User: What is the target, and where does the binder sit on it?

Expert: It is a protein tyrosine phosphatase from Gammaproteobacteria, possibly one domain of the full protein. The site combines a helix with a neighboring loop that carries two tyrosines and leads into another helix.

User: The binder is a 93-residue minibinder. Here are the sequences, beginning with the target: MKLLFVCLGNICRSPSAEAIYRSAFQSEGVTLDSAGTGSWHIGKAPDSRMLATLASHGVDASDLRARQFTAADFVQHDLIIVMDEQNRRDVERLRPAGDHTPVRLLLSYSNEYSGDVIDPYYEAQDGFELCFAQIQSGCSGLWEQIKQ

The starting design: RKRKRRIKFAIDLKDEEYGAGLTMMINEEGEVEYDVFSANDELVEEVEEIMDELIEETDFSEDSAEEVGEKIKSALEENGVEVERIDARENGV

This is the structural model for those sequences.
């Protein structure tokens, strides 16, 4: 199974989802990637504040680099996981004709949270911790569904 | 009919070994809070000292978000802490 995590900039939420999933839930036959719907961070490492937050939970995302989400991603992946409703809308605009690749909100897999993963970019430390907790919860539920 | 303002800053700091960053907020009452993000404890302490001094010595009440950002950048860089980027959002913009 090829999973793709998508947010706006691919420097906070989606690379965190990729890193958390590979650290705690990675299983045989699952490949992971992340991308952003915006273009202004392409090639950059995750946000330093998010890297520090992930590291405090034992998660290393320092090898990840931001990239642009494109229409090819629908063909190349089995499941696309978005962080918020705006991400979903932006991703859906790029869907090729006849493509049926599912696009799902990450927190639709969570038992603890619903709706959107917080965008931590202008938040204090508690916003980054909440972002981490939401992503961990969503990834846990996603893993439970996929491992079947 | 005064409009109160709330300004948030997202700040990326250069650190060759670890990621480092800073969030600062000026609330509607003019109070300033910040958080420093780094696994480098020495850098955290250094940035906190710089920021505490800046906040104590500076009145931001007449500054634009851009002017506040320049003061933050100057304080950090004059003390050897390189700033990669400052972004600001005022009143949810």
């Amino acid at each position: 199974m090829k999973l793709l995590f998508v947010c706006l900039g691919n420097i906070c939420r989606s690379p965190s989802a990729e890193a958390i999933y590979r650290s705690a839930f990675q299983s045989e036959g699952v490949t992971l990637d992340s991308a952003g719907t915006g273009s202004w961070h392409i090639g950059k490492a995750p946000d330093s504040r998010m890297l520090a937050t992930l590291a405090s939970h034992g998660v290393d995302a320092s090898d990840l680099r931001a990239r642009q989400f494109t229409a090819a991603d629908f063909v190349q992946h089995d499941l696309i996981i978005v962080m918020d409703e705006q991400n979903r809308r932006d991703v859906e605009r790029l869907r090729p004709a006849g493509d049926h690749t599912p696009v799902r909100l990450l927190l639709s897999y969570s038992n603890e949270y619903s709706g959107d993963v917080i965008d931590p970019y202008y938040e204090a430390q508690d916003g980054f911790e909440l972002c981490f907790a939401q992503i961990q919860s969503g990834c846990s539920g996603l893993w439970e569904q996929i491992k079947q | 009919r005064k409009r109160k303002r709330r300004i948030k800053f997202a700040i990326d700091l250069k650190d060759e070994e670890y990621g480092a960053g800073l969030t600062m907020m000026i609330n509607e009452e003019g109070e300033v809070e910040y958080d420093v993000f780094s696994a480098n404890d020495e850098l955290v302490e250094e940035v906190e000292e710089i920021m505490d001094e800046l906040i104590e010595e500076t009145d931001f009440s007449e500054d634009s978000a851009e002017e506040v950002g320049e003061k933050i950048k100057s304080a950090l860089e004059e003390n050897g802490v390189e700033v990669e980027r400052i972004d600001a959002r005022e009143n949810g913009v």

How do they fit together?

Expert: All structures and binding outcomes here come from computation, and none is measured. The binder presents a sheet of four strands. Its Lys8, Ala10, Asp87 and Arg89 gather around the target's Tyr121 and Tyr122. Its Phe37 rests against the target's Arg49, Gln125 and Phe128, while binder Asp12, Thr23 and Asp35 supply hydrogen bonds. Each step is compared with the reference, meaning the best design so far.

User: What does A39V do to the starting design?

Expert: A39V is predicted to boost binding. Ala39, in a binder loop, has no steady contact, whereas valine reaches the target's helical Ala55 and Ser56. Binder Tyr18 also gains a backbone-to-backbone hydrogen bond with target Ala52, although binder Asp12 loses its bond to target Ser48. The extra methyl groups probably fill a gap beside the helix. This design becomes the reference.

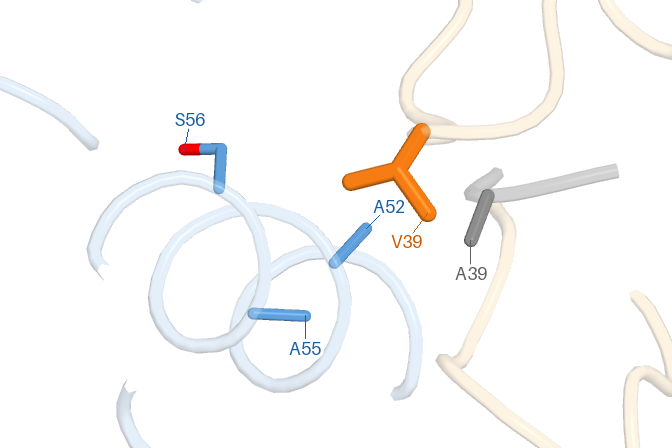
A39V near target Ala52, Ala55 and Ser56, with the old side chain gray, the new one orange and target residues blue. Only one of the repeated predictions is pictured each time, with dashes for its possible hydrogen bonds; some don't hold up in repeat predictions, and the text doesn't count them.

User: What about A10E, in the first strand?

Expert: Predicted affinity is far lower with A10E. The binder's alanine nestles against target Tyr121 and Tyr122, and with glutamate no reliable pose emerges. A long, charged side chain likely has neither room nor enough water there. Alanine stays.

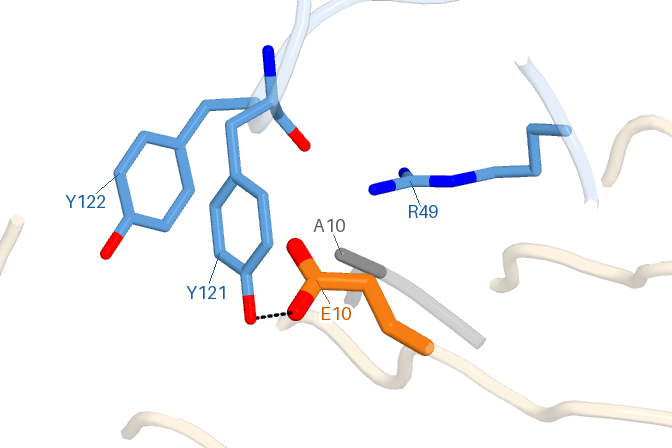
A10E with target Arg49, Tyr121 and Tyr122.

User: How does R89W fare?

Expert: R89W ranks worse and is dropped. Arginine and tryptophan both lie against target Tyr122 from the binder's fourth strand, so the contacts do not explain the difference. The broad, rigid ring may simply fit less comfortably.

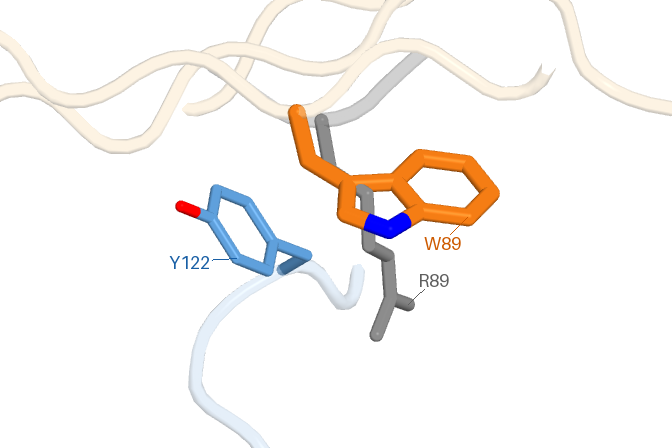
R89W beside target Tyr122.

User: And R89M at the same position?

Expert: With R89M the modelled interface improves. The partner is still target Tyr122. Methionine keeps arginine's flexibility without its charge, and may settle against the aromatic ring in a way that bulky tryptophan cannot. The reference now carries A39V+R89M.

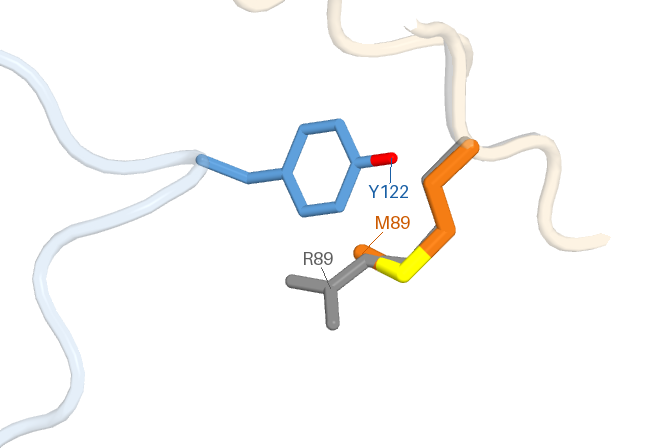
R89M beside target Tyr122.

User: What happens with A10D?

Expert: A10D is strongly disfavored by the calculation. Where alanine touches the two target tyrosines, aspartate leaves the binder without a dependable placement. Shortening the acid is no remedy, which suggests that even a compact carboxylate is costly to bury here. The reference is unchanged.

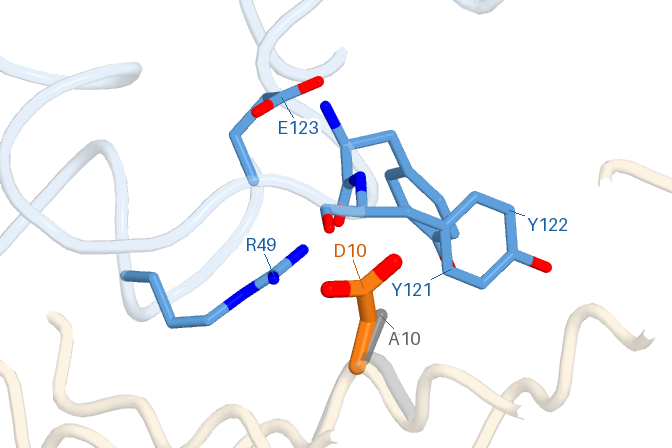
A10D laid onto the earlier design's pose, with target Arg49, Tyr121, Tyr122 and Glu123.

User: What does G19Q do in the binder's loop?

Expert: G19Q leaves predicted affinity about the same. Glycine only grazes target Ser48, Leu51 and Ala52, while glutamine hydrogen-bonds to Ser48 and leans on Leu51. However, binder Tyr18 loses its backbone bond to Ala52 and its contact with Ala55, and binder Ala20 loses a backbone bond to Ser48. Gains and losses appear to cancel, and glycine remains.

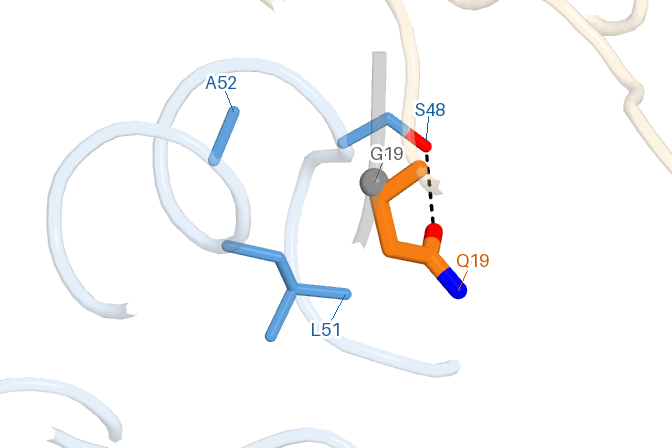
G19Q with target Ser48, Leu51 and Ala52.

User: How does A10E behave now that Met89 is present?

Expert: A10E again ranks far worse. Alanine's fit against target Tyr121 and Tyr122 gives way to an uncertain pose, so the change at binder position 89 does not make glutamate acceptable. The swap is discarded.

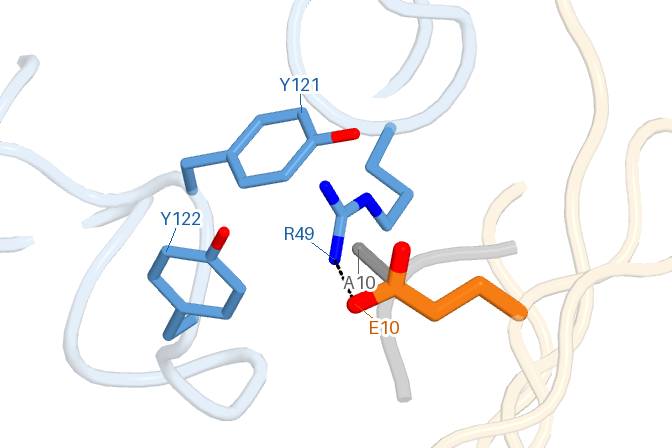
A10E in the Met89 design, with target Arg49, Tyr121 and Tyr122.

User: What about D35N, in the third strand?

Expert: D35N is predicted to diminish binding. Like aspartate, asparagine touches target Gln125 and hydrogen-bonds to its backbone. The difference appears at binder Thr23, which loses its hydrogen bonds to target Arg49 and the Glu123 backbone, along with its packing on Glu123, and now just rests against Arg49. The carboxylate may help organize this polar cluster, so Asp35 is retained.

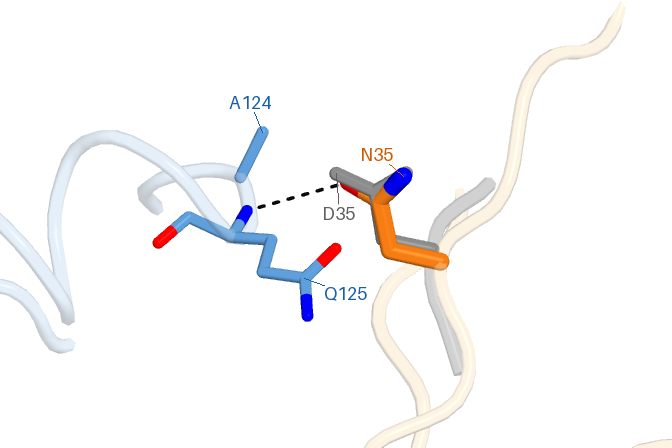
D35N with target Ala124 and Gln125.

User: And T23S, in the second strand?

Expert: Predicted affinity is higher with T23S. Serine preserves threonine's hydrogen bonds to target Arg49 and the Glu123 backbone, giving up only the packing against Glu123. The hydroxyl seems to do the useful work, and removing the methyl may relieve crowding. The reference becomes A39V+R89M+T23S.

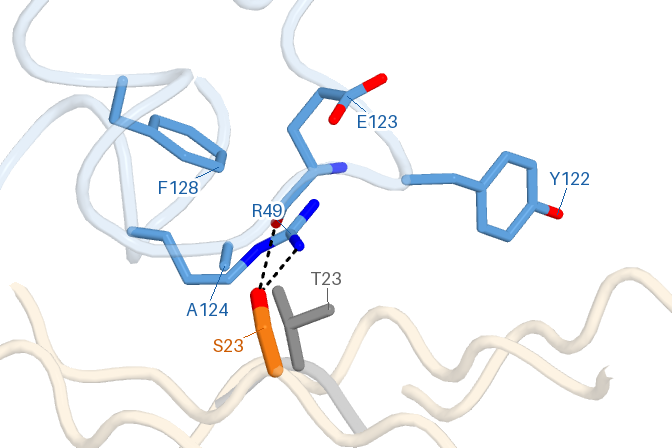
T23S with target Arg49, Tyr122, Glu123, Ala124 and Phe128.

User: What comes of D12T?

Expert: The calculation is essentially indifferent to D12T. In the reference, this first-strand aspartate touches target Ser48 and bonds to its backbone, but sits near the like-charged target Asp47. Threonine hardly reaches either. Removing the repulsion plausibly offsets the lost hydrogen bond, and the swap is not adopted.

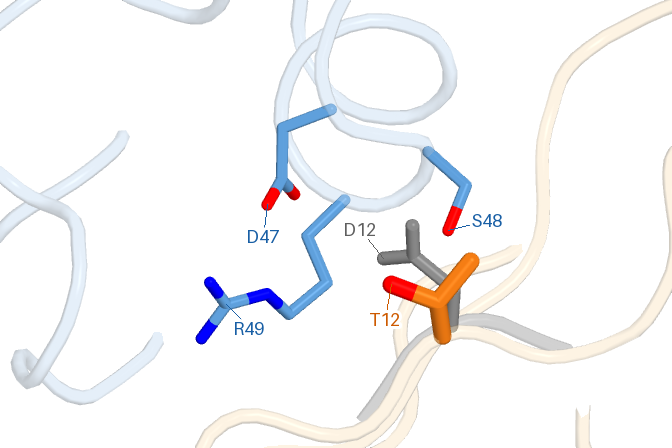
D12T with target Asp47, Ser48 and Arg49.

User: How about F9Y in that same strand?

Expert: F9Y ranks about level with the reference. Either ring makes only glancing contact with target Arg49, so the added hydroxyl apparently has little to offer the interface. The binder keeps Phe9.

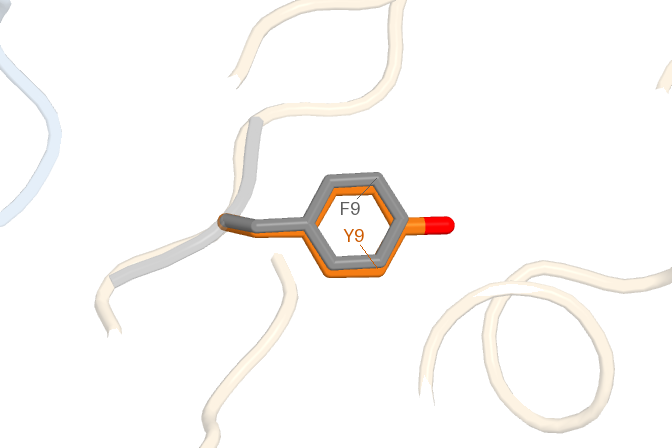
F9Y, with no target residue close enough to be drawn.

User: What does the same swap do at position 37, F37Y?

Expert: The modelled interface deteriorates sharply with F37Y. Tyrosine retains the third-strand phenylalanine's contacts with target Arg49, Gln125 and Phe128, and adds a hydrogen bond to the Gln125 backbone. Yet binder Ser23 loses its bond to the target's Glu123 backbone. Accommodating the hydroxyl in this snug spot may shift the sheet, costing more than the new bond returns. Phe37 stays.

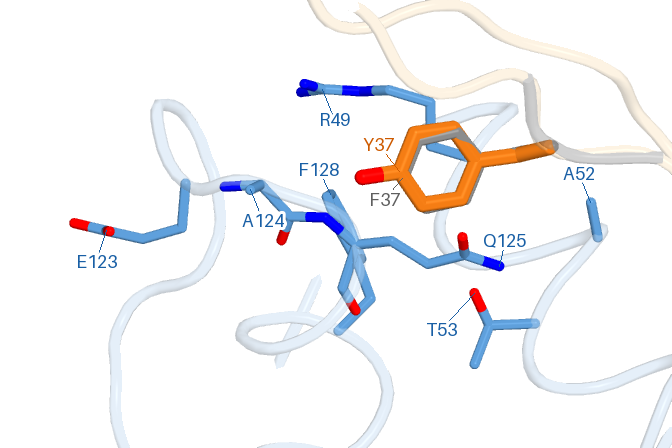
F37Y among target Arg49, Ala52, Thr53, Glu123, Ala124, Gln125 and Phe128.

User: What is the result of G19E?

Expert: G19E is disfavored by the calculation. Glutamate turns glycine's faint contacts into packing on target Leu51, and binder Asp12 and the Ala20 backbone gain hydrogen bonds to target Ser48. As with glutamine, though, binder Tyr18 loses its hold on target Ala52 and Ala55. Glutamate lacks glutamine's own bond to Ser48 and adds negative charge in the vicinity of target Asp47, which may explain why it does not break even. Glycine is kept.

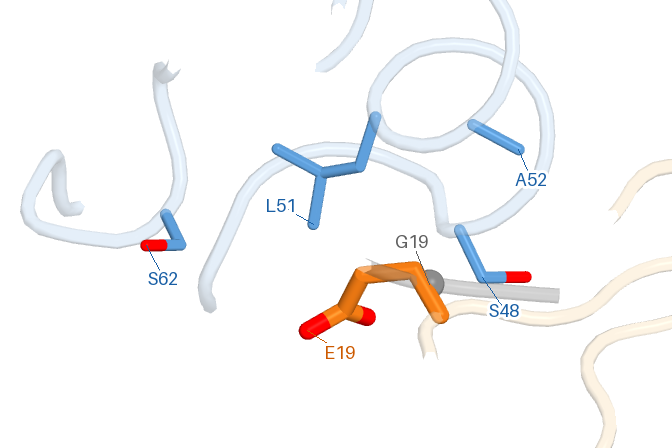
G19E with target Ser48, Leu51, Ala52 and Ser62.

User: What about L22Y, in the second strand?

Expert: Predicted affinity is much lower with L22Y. Both residues merely brush target Arg49, but binder Tyr18 loses its backbone bond to target Ala52. Direct contacts explain little of so large a drop. Leu22 may face the binder's core, where a larger ring could distort the sheet and adjoining loop. The swap is set aside.

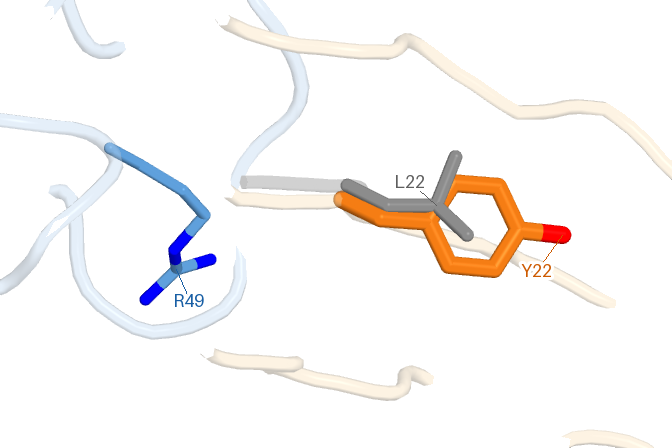
L22Y with target Arg49.

User: How does A10T fare?

Expert: A10T ranks far worse. Threonine touches target Arg49 and Tyr121 and hydrogen-bonds to Arg49 and the Tyr121 backbone, but lacks alanine's contact with Tyr122. Binder Asp87 stops packing on both tyrosines, and bonds from binder Asp12 and Ala20 to target Ser48 rearrange. Taken with the acids, this suggests that even an uncharged residue larger and more polar than alanine unsettles the fit. Ala10 remains.

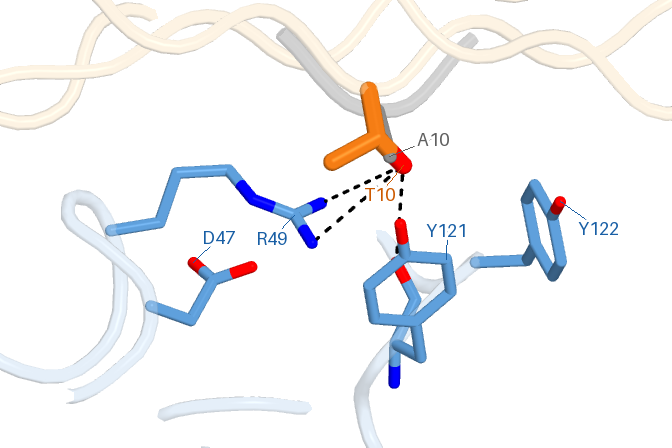
A10T with target Asp47, Arg49, Tyr121 and Tyr122.

User: And L22P?

Expert: L22P is predicted to diminish binding greatly. Leucine scarcely meets target Arg49, yet proline yields no trustworthy pose. Proline lacks the backbone NH used in strand pairing and may disrupt the strand that presents binder Ser23. As with tyrosine, the likely problem is the binder's own structure, and Leu22 is retained.

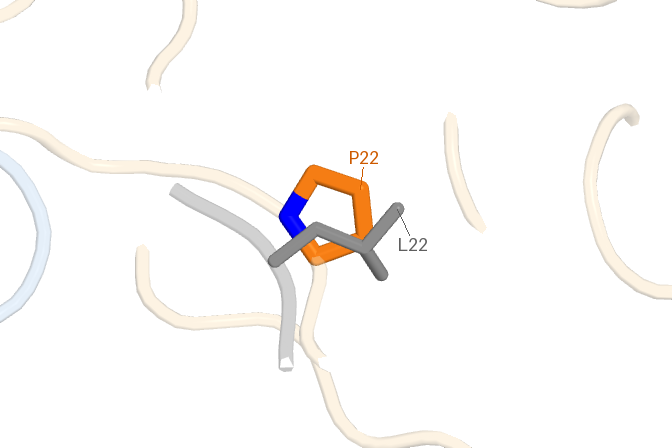
L22P laid onto the earlier design's pose, with no target residue close enough to be drawn.

User: Which design is best overall?

Expert: The one carrying A39V+R89M+T23S. It ranks far better than the start, and its interface is predicted with confidence. Its sequence is: RKRKRRIKFAIDLKDEEYGAGLSMMINEEGEVEYDVFSVNDELVEEVEEIMDELIEETDFSEDSAEEVGEKIKSALEENGVEVERIDAMENGV

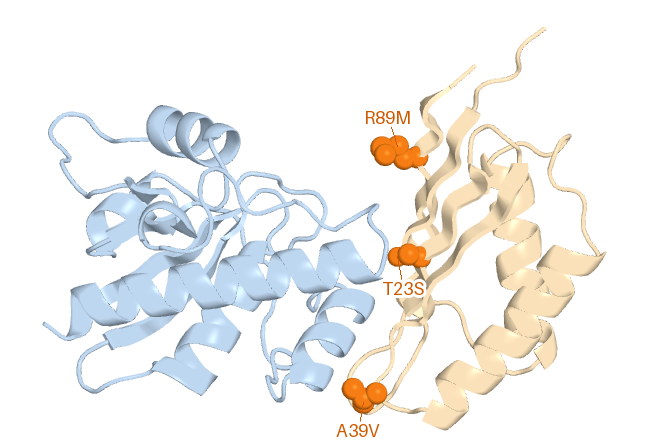
The whole final complex, with the target pale blue, the binder pale orange and side chains that differ from the start as orange spheres.

User: So what does this target want from a binder?

Expert: The predictions favor a closely fitting sheet. At the target's Tyr121 and Tyr122, they favor tiny Ala10 and flexible, nonpolar Met89, flanked by the binder's Lys8, Arg85 and Asp87. The last two hydrogen-bond to Tyr121, and Arg85 also forms a salt bridge with target Asp47.

In the middle, the preferred binder residues are Phe37, a plain aromatic ring against target Arg49, Gln125 and Phe128; Ser23, a small hydroxyl linking target Arg49 and the Glu123 backbone; and acidic Asp35 at the target's Gln125 backbone. Along the target helix, compact, hydrophobic Val39 covers Ala55 and Ser56, while Gly19 appears to let binder Tyr18 lie against Ala52 and Ala55.

The calculation disfavors acids or threonine at binder position 10, tryptophan at 89, asparagine at 35, tyrosine at 37, glutamate at 19, and tyrosine or proline in place of Leu22. Positions 9 and 12 tolerate the swaps tried, without benefit. In these models, a new hydrogen bond does not pay when it displaces contacts the binder already has.